The target was a thioesterase family protein from Planctomycetaceae: MGFLHHSNFLSYFEVGRTELFRAQGGNYRRMEELGLFFVVAQFTVRFRKPARYDDLLTLNTSISRITPAKLEHHYELLRGTDLICLADSVLACVDSTGQVQRIPNNLVQMTSDL

The starting binder was this nanobody, numbered sequentially along its chain: QVQLQESGGGLVQAGGSLRLSCAASGTILSSYDMGWYRQAPGKQREWVAGILKNGILMYADFVKGRFTISRDNAKNTVFLQMNSLKPEDTAVYYCNRMKGGGSGGPGPWGKGTQVTVSS

Predicted starting complex, target first:
Amino acid sequence: MGFLHHSNFLSYFEVGRTELFRAQGGNYRRMEELGLFFVVAQFTVRFRKPARYDDLLTLNTSISRITPAKLEHHYELLRGTDLICLADSVLACVDSTGQVQRIPNNLVQMTSDL
Amino acid sequence: QVQLQESGGGLVQAGGSLRLSCAASGTILSSYDMGWYRQAPGKQREWVAGILKNGILMYADFVKGRFTISRDNAKNTVFLQMNSLKPEDTAVYYCNRMKGGGSGGPGPWGKGTQVTVSS
């Protein structure tokens, strides 16, 4: 019975932020029509405890910051109430040439009621 | 040909529970990141919960603690256990593949299953 490999967590985080984007009214089709993409500019993971492949894990994903050209997320991976790891990411909005562009107005809505 | 069928909806009083099922033919659900979504009248479809290929669970903020997603690979079925239901949970519920950084995305939406929560 083995532990989860560190590289697996990045793919979990990607699915988490993608579904959050869609849940908040984000539209990848409109981004593609405008020739815009999100790319990972920075990613930090802090491991607190090991996890095994058969552990029942819950991933919490939230938007932590929106700037004109960047979208930042916070991630918590839990086993029950036990914190397994924390992560933060910075995504940059770019065009097909890789140049940073502004996130279109109303494409991403922060769901912070705070 | 892949087909998904949602079932288990119904009318329930506030505080009650329902268990939704998403059965598949023509594909193996454990090969995909699967999600539950809902759409109330006049509103956009919104993500509710997800289960990754590797079994990791994800929930939208508004449902954490009340809903539990699970999968039975032998039955090729994904479930959504909904507890402590509120009138705000009234919607048609759908299952689909979750779009991520990998190949694929949501396929065609099925008819869904109606959940109605009376006050």

All structures and outcomes here were inferred from computational predictions, and none was measured.

## Mutant 1

For binding to the target, D33W/N54F/L57F/M98N was predicted to be highly detrimental. In the starting binder, N54 had hydrogen-bonded to target Y12, M98 had rested on target E19, and L57 had paired its backbone with target L57 and L59. The mutant could not be placed reliably, so no single replacement could be blamed. The starting design remained the incumbent, our best so far.

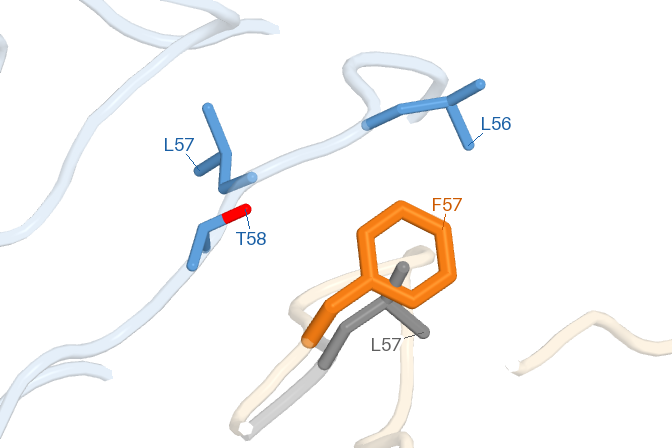
Binder L57F is shown with the old side chain gray, the new one orange, and target L56, L57 and T58 blue. Each close-up shows one of several predicted models, with close polar atoms joined by dashes; the discussion ignores those that don't recur across predictions.

## Mutant 2

The I56Y/L57N/G100R mutant was expected to bind less avidly than the incumbent. Binder I56, in CDR2, had nestled against target Y12 and L57, and its neighbor L57 against target L56. Larger or more polar side chains may have suited this hydrophobic patch poorly, though no dependable pose emerged to show it.

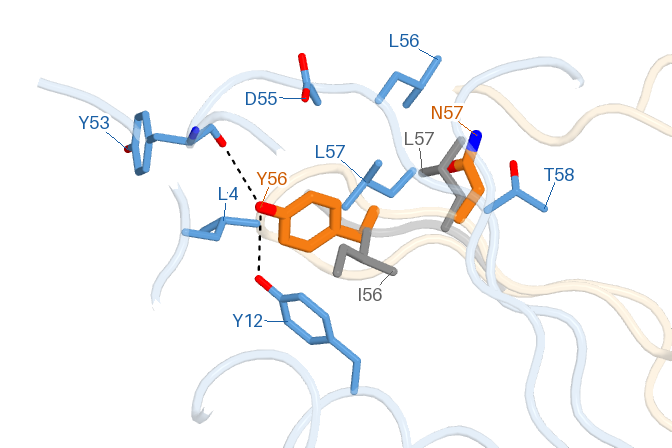
Binder I56Y/L57N appears with target Y12, L56 and L57.

## Mutant 3

With N54G/S103D, predicted affinity improved. Glycine gave up the hydrogen bond to target Y12, D103 in CDR3 only grazed target R22 and R29, and binder Y37 lost its hydrogen bond to target E19. These contacts did not explain the gain, although glycine may have eased the CDR2 turn. Both replacements were carried forward.

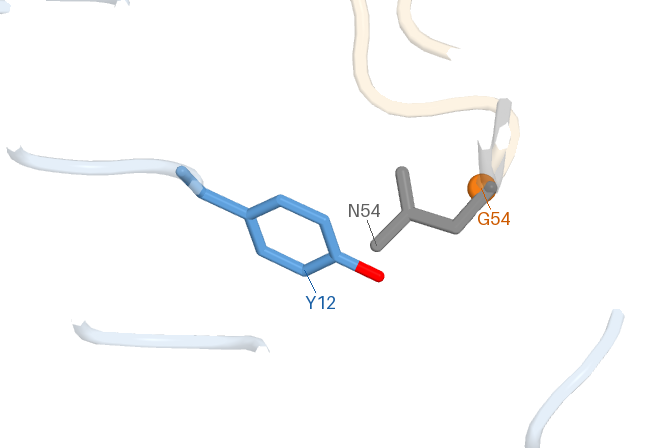
Binder N54G is drawn beside target Y12.

## Mutant 4

After I56G/G104F, the modelled interface was much less stable. Binder I56 had touched target Y12, L57 and L77, while G104 had no lasting partner. No reliable pose remained. Stripping the side chain from that hydrophobic cluster was the likelier cause, but the phenylalanine could not be cleared.

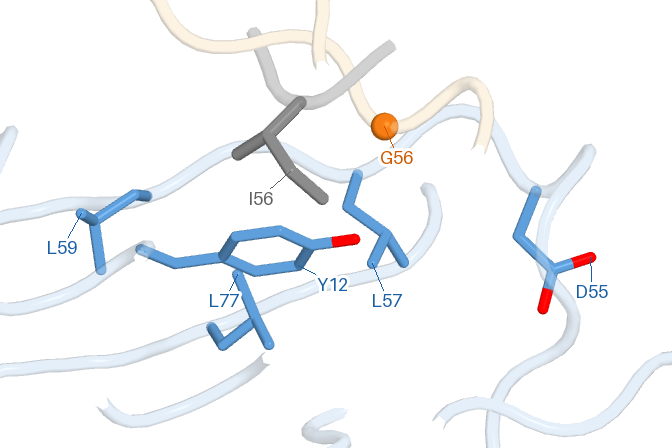
Binder I56G is shown among target Y12, L57, L59 and L77.

## Mutant 5

L52I/K53R/G102S was computed to benefit binding, and became the incumbent. In CDR2, I52 kept leucine's contacts with target Y12 and V15, while R53 lay against Y12 where lysine had made no steady contact. S102 only brushed the target. Arginine's flat guanidinium group suits aromatic rings, which may have contributed.

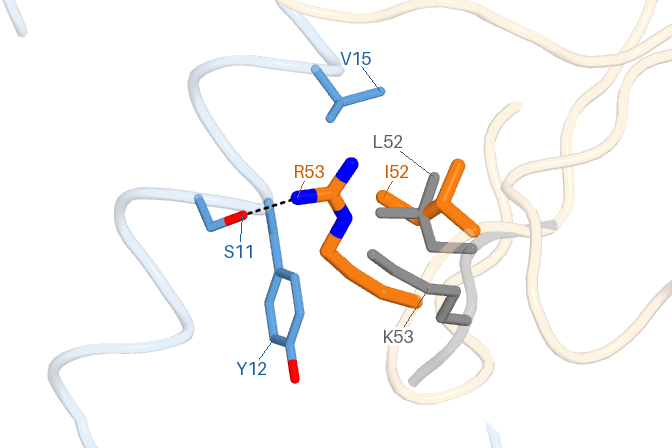
Binder L52I/K53R appears with target S11, Y12 and V15.

## Mutant 6

The I56W/G101S/D103R mutant was predicted to bind far less avidly than the incumbent. Binder D103 had sat near the like-charged target E32, so arginine looked chemically reasonable, yet no credible complex formed. Tryptophan may have been too bulky for the space I56 occupied among target Y12, L57 and L77.

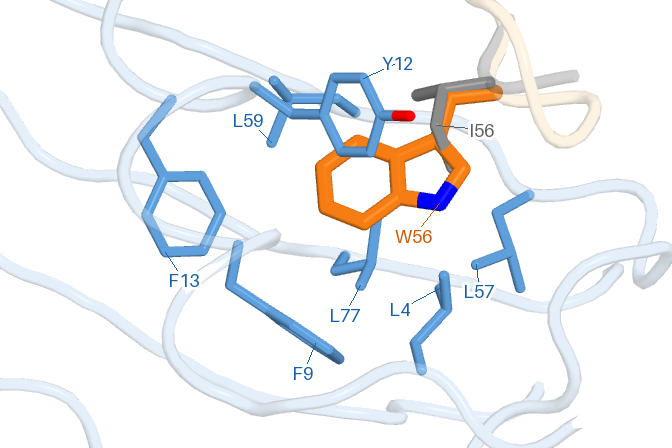
Binder I56W is drawn with target Y12, F13, L57 and L77.

## Mutant 7

Predicted affinity for I52S/I56L was severely compromised. Both CDR2 isoleucines had leaned on target Y12, and without them the binder's position was uncertain. Serine offers little hydrophobic surface, while leucine keeps isoleucine's size but branches differently. Lost surface, altered shape or both could have mattered.

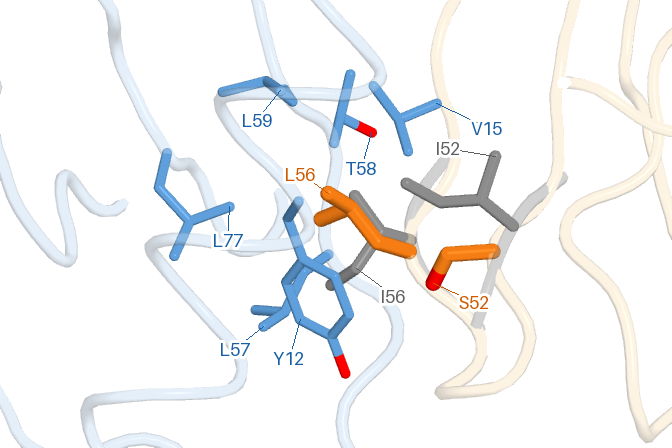
Binder I52S/I56L is shown with target Y12, V15, L57 and L77.

## Mutant 8

The computed interface after I28T/G101Y was less stable. Binder position 28, in CDR1, had no steady contact before or after. Y101 in CDR3 settled against target Y28, which glycine had only skimmed, but binder R53 lost its packing against target Y12. That loss may have outweighed the new contact.

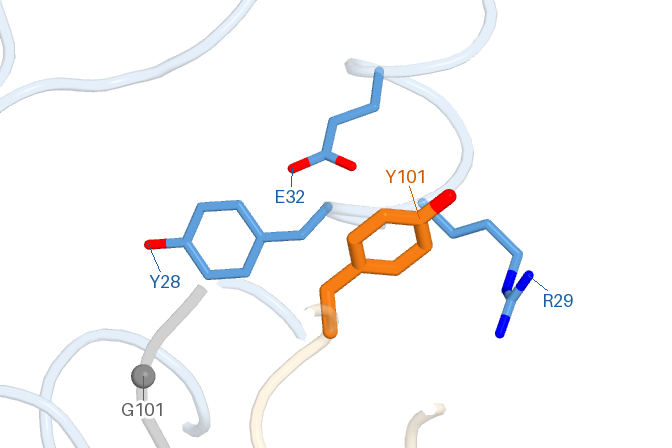
Binder G101Y appears near target Y28, R29 and E32, with the old binder laid onto the new pose.

## Mutant 9

For binding, G101Y/G104N was predicted to be beneficial, and both replacements were kept. Y101 again met target Y28. Binder position 104 lost its backbone hydrogen bond to target R22, but binder G100 gained one. The same tyrosine had now appeared in a loss and a gain, suggesting that its accompanying replacement mattered.

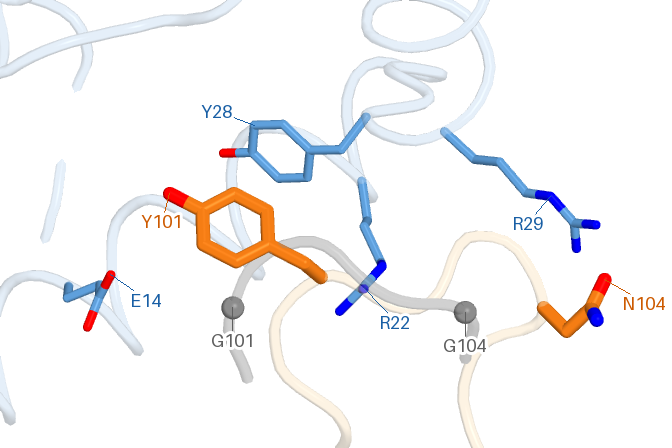
Binder G101Y/G104N appears near target R22, Y28 and R29, with the old binder overlaid on the new pose.

## Mutant 10

The I56V/Y101N/S102E/N104W mutant was expected to hold the target less tightly than the incumbent. Valine, one carbon shorter than isoleucine, still touched target Y12 and L57 but no longer reached L77, and N101 gave up the packing on target Y28. New hydrogen bonds from CDR3 to target R22 and R29 apparently did not repay those losses.

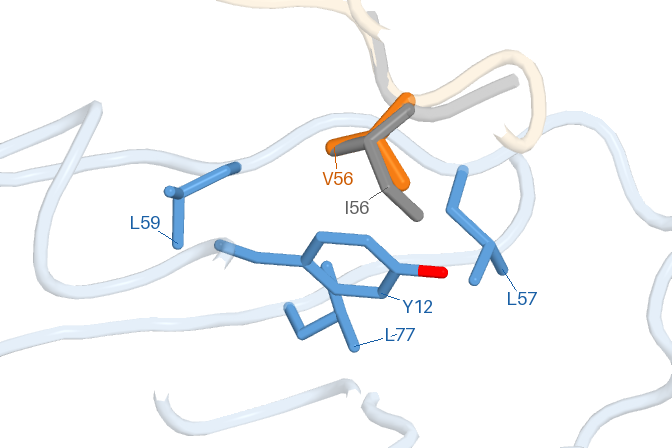
Binder I56V is drawn among target Y12, L57, L59 and L77.

## Mutant 11

With I52W/R53Q/Y59T, computed affinity fell sharply. In the incumbent, I52 had contacted target Y12 and V15, R53 had hydrogen-bonded to target S11 while lying on Y12, and Y59 had covered target T58. The mutant had no trustworthy pose, so crowding at 52 and lost contacts at 53 and 59 all remained possible causes.

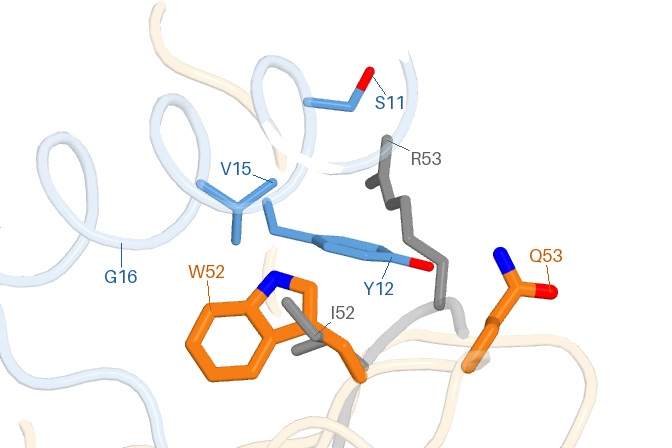
Binder I52W/R53Q is shown with target S11, Y12, V15 and G16.

## Mutant 12

After S31K/G105A, the modelled interface was about as stable as before. Neither binder position, one in CDR1 and one in CDR3, engaged the target steadily with either side chain, which probably explained the indifference. The incumbent stayed.

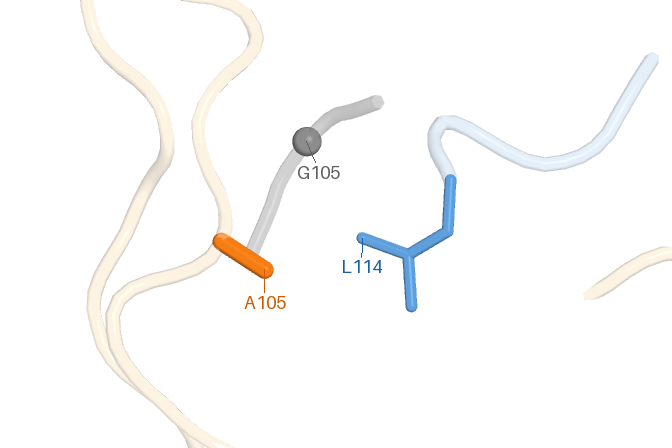
Binder G105A appears with target L114, the old binder superimposed on the new pose.

## Mutant 13

G55I/G100D was predicted to be detrimental to binding. I55 in CDR2 gained packing on target L4 and Y12 and a backbone hydrogen bond with target L57, while D100 kept the backbone bond to target R22. Despite further gains elsewhere, binder I52 lost target Y12, binder R53 its bond to target S11, and binder W47 target E19. The new contacts may have displaced more valuable ones.

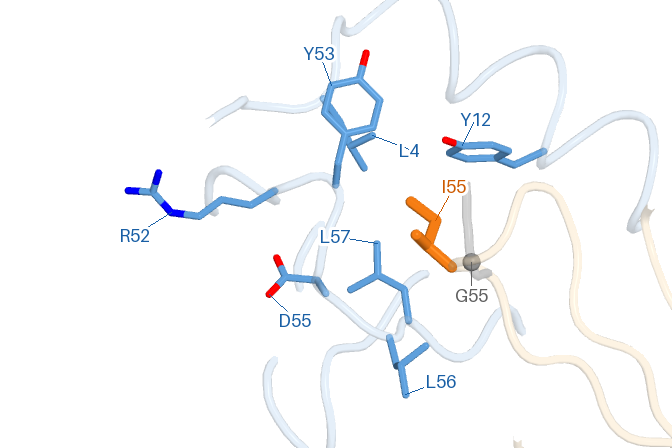
Binder G55I is drawn with target L4, Y12, Y53 and L57.

## Mutant 14

The S31K/Y32N/G55L/N104Y mutant was expected to bind more avidly, and became the incumbent. L55 also paired its backbone with target L57, but leaned on target Y53 and spared the contacts of binder I52 and R53. Y104 lay against target R29, which asparagine had only grazed, and framework R71 reached target L56. Neither CDR1 replacement made steady contact, so 55 and 104 were the likelier contributors.

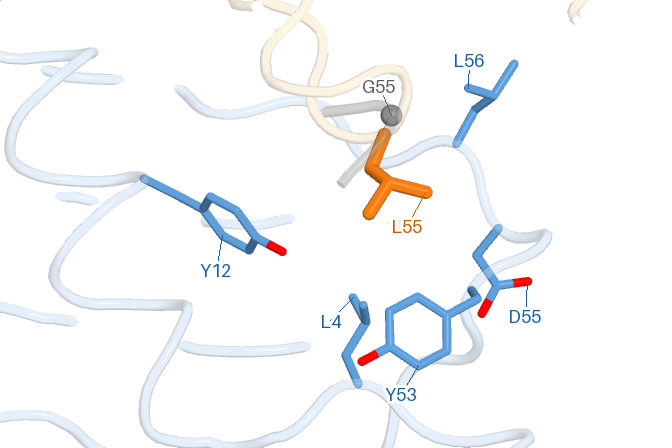
Binder G55L is shown with target L4, Y12, Y53 and L56.

## Mutant 15

Predicted affinity for R53K/L55G/Y101G/Y104G was badly compromised. Lysine kept the charge but lost the hydrogen bond to target S11 and most contact with Y12. The glycines surrendered packing on target Y53, Y28 and R29, along with hydrogen bonds to the backbone of target L57 and F38. These reversions supported the four residues as a group, without ranking them.

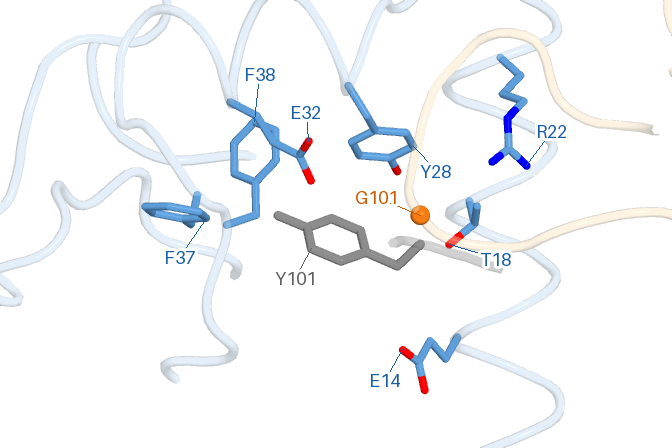
Binder Y101G appears with target R22, Y28 and F38.

## Mutant 16

The computed interface after K99G/Y104L was roughly as stable as before, and the incumbent stood. Binder position 99 bonded to target R22 through its backbone, which glycine could do too, and leucine took over tyrosine's packing on target R29. Neither original side chain seemed essential, even though binder M58 also slipped off target G16.

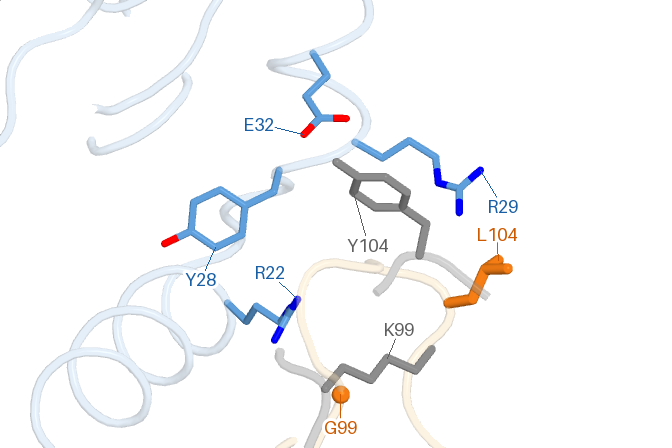
Binder K99G/Y104L is drawn with target R22, Y28, R29 and E32.

## Mutant 17

For binding, G54W/I56M/M58Y/K99W was predicted to be strongly detrimental. Binder I56 had fitted among target Y12, L57, L59 and L77, and binder M58 against target G16 and L59. Added aromatic bulk or the loss of isoleucine's branched shape may have spoiled that fit, but without a dependable pose the cause stayed open.

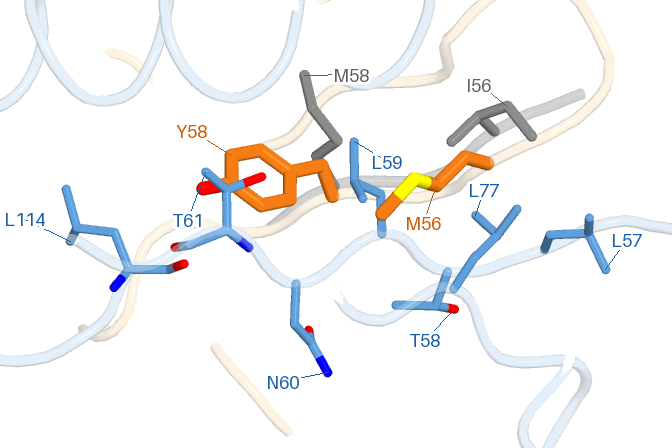
Binder I56M/M58Y appears with target L57, L59 and L77, the mutant laid onto the earlier design's pose.

## The resulting design

Mutant 14 was the best overall, with predicted binding far better than that of the starting design. It carried S31K/Y32N/L52I/K53R/N54G/G55L/G101Y/G102S/S103D/G104Y.

Its sequence was: QVQLQESGGGLVQAGGSLRLSCAASGTILSKNDMGWYRQAPGKQREWVAGIIRGLILMYADFVKGRFTISRDNAKNTVFLQMNSLKPEDTAVYYCNRMKGYSDYGPGPWGKGTQVTVSS

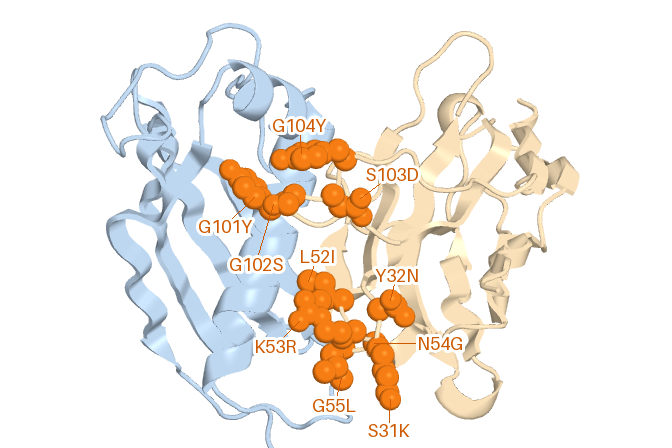
The whole final complex is shown with the target pale blue, the binder pale orange, and side chains that differ from the start as orange spheres.

So what did this target want from a binder? The predictions favored a CDR2 that paired its backbone, at positions 55 and 57, with the target strand bearing L57 and L59. Around that pairing they favored moderately sized hydrophobic side chains, the binder's I52, L55, I56, L57 and M58, with glycine at 54 and an arginine at 53 that reached target S11 and Y12.

In CDR3, they favored backbone hydrogen bonds from 99 and 100 to target R22, and tyrosine at 101 against target Y28, given suitable accompanying residues. At 104, either tyrosine or leucine could cover target R29.

They argued against shrinking or greatly enlarging binder I52, trading established CDR2 contacts for new ones, and above all replacing I56. Every mutant that altered I56 fared worse, although each also carried other replacements, and only the one with the similarly branched valine kept a reliable pose.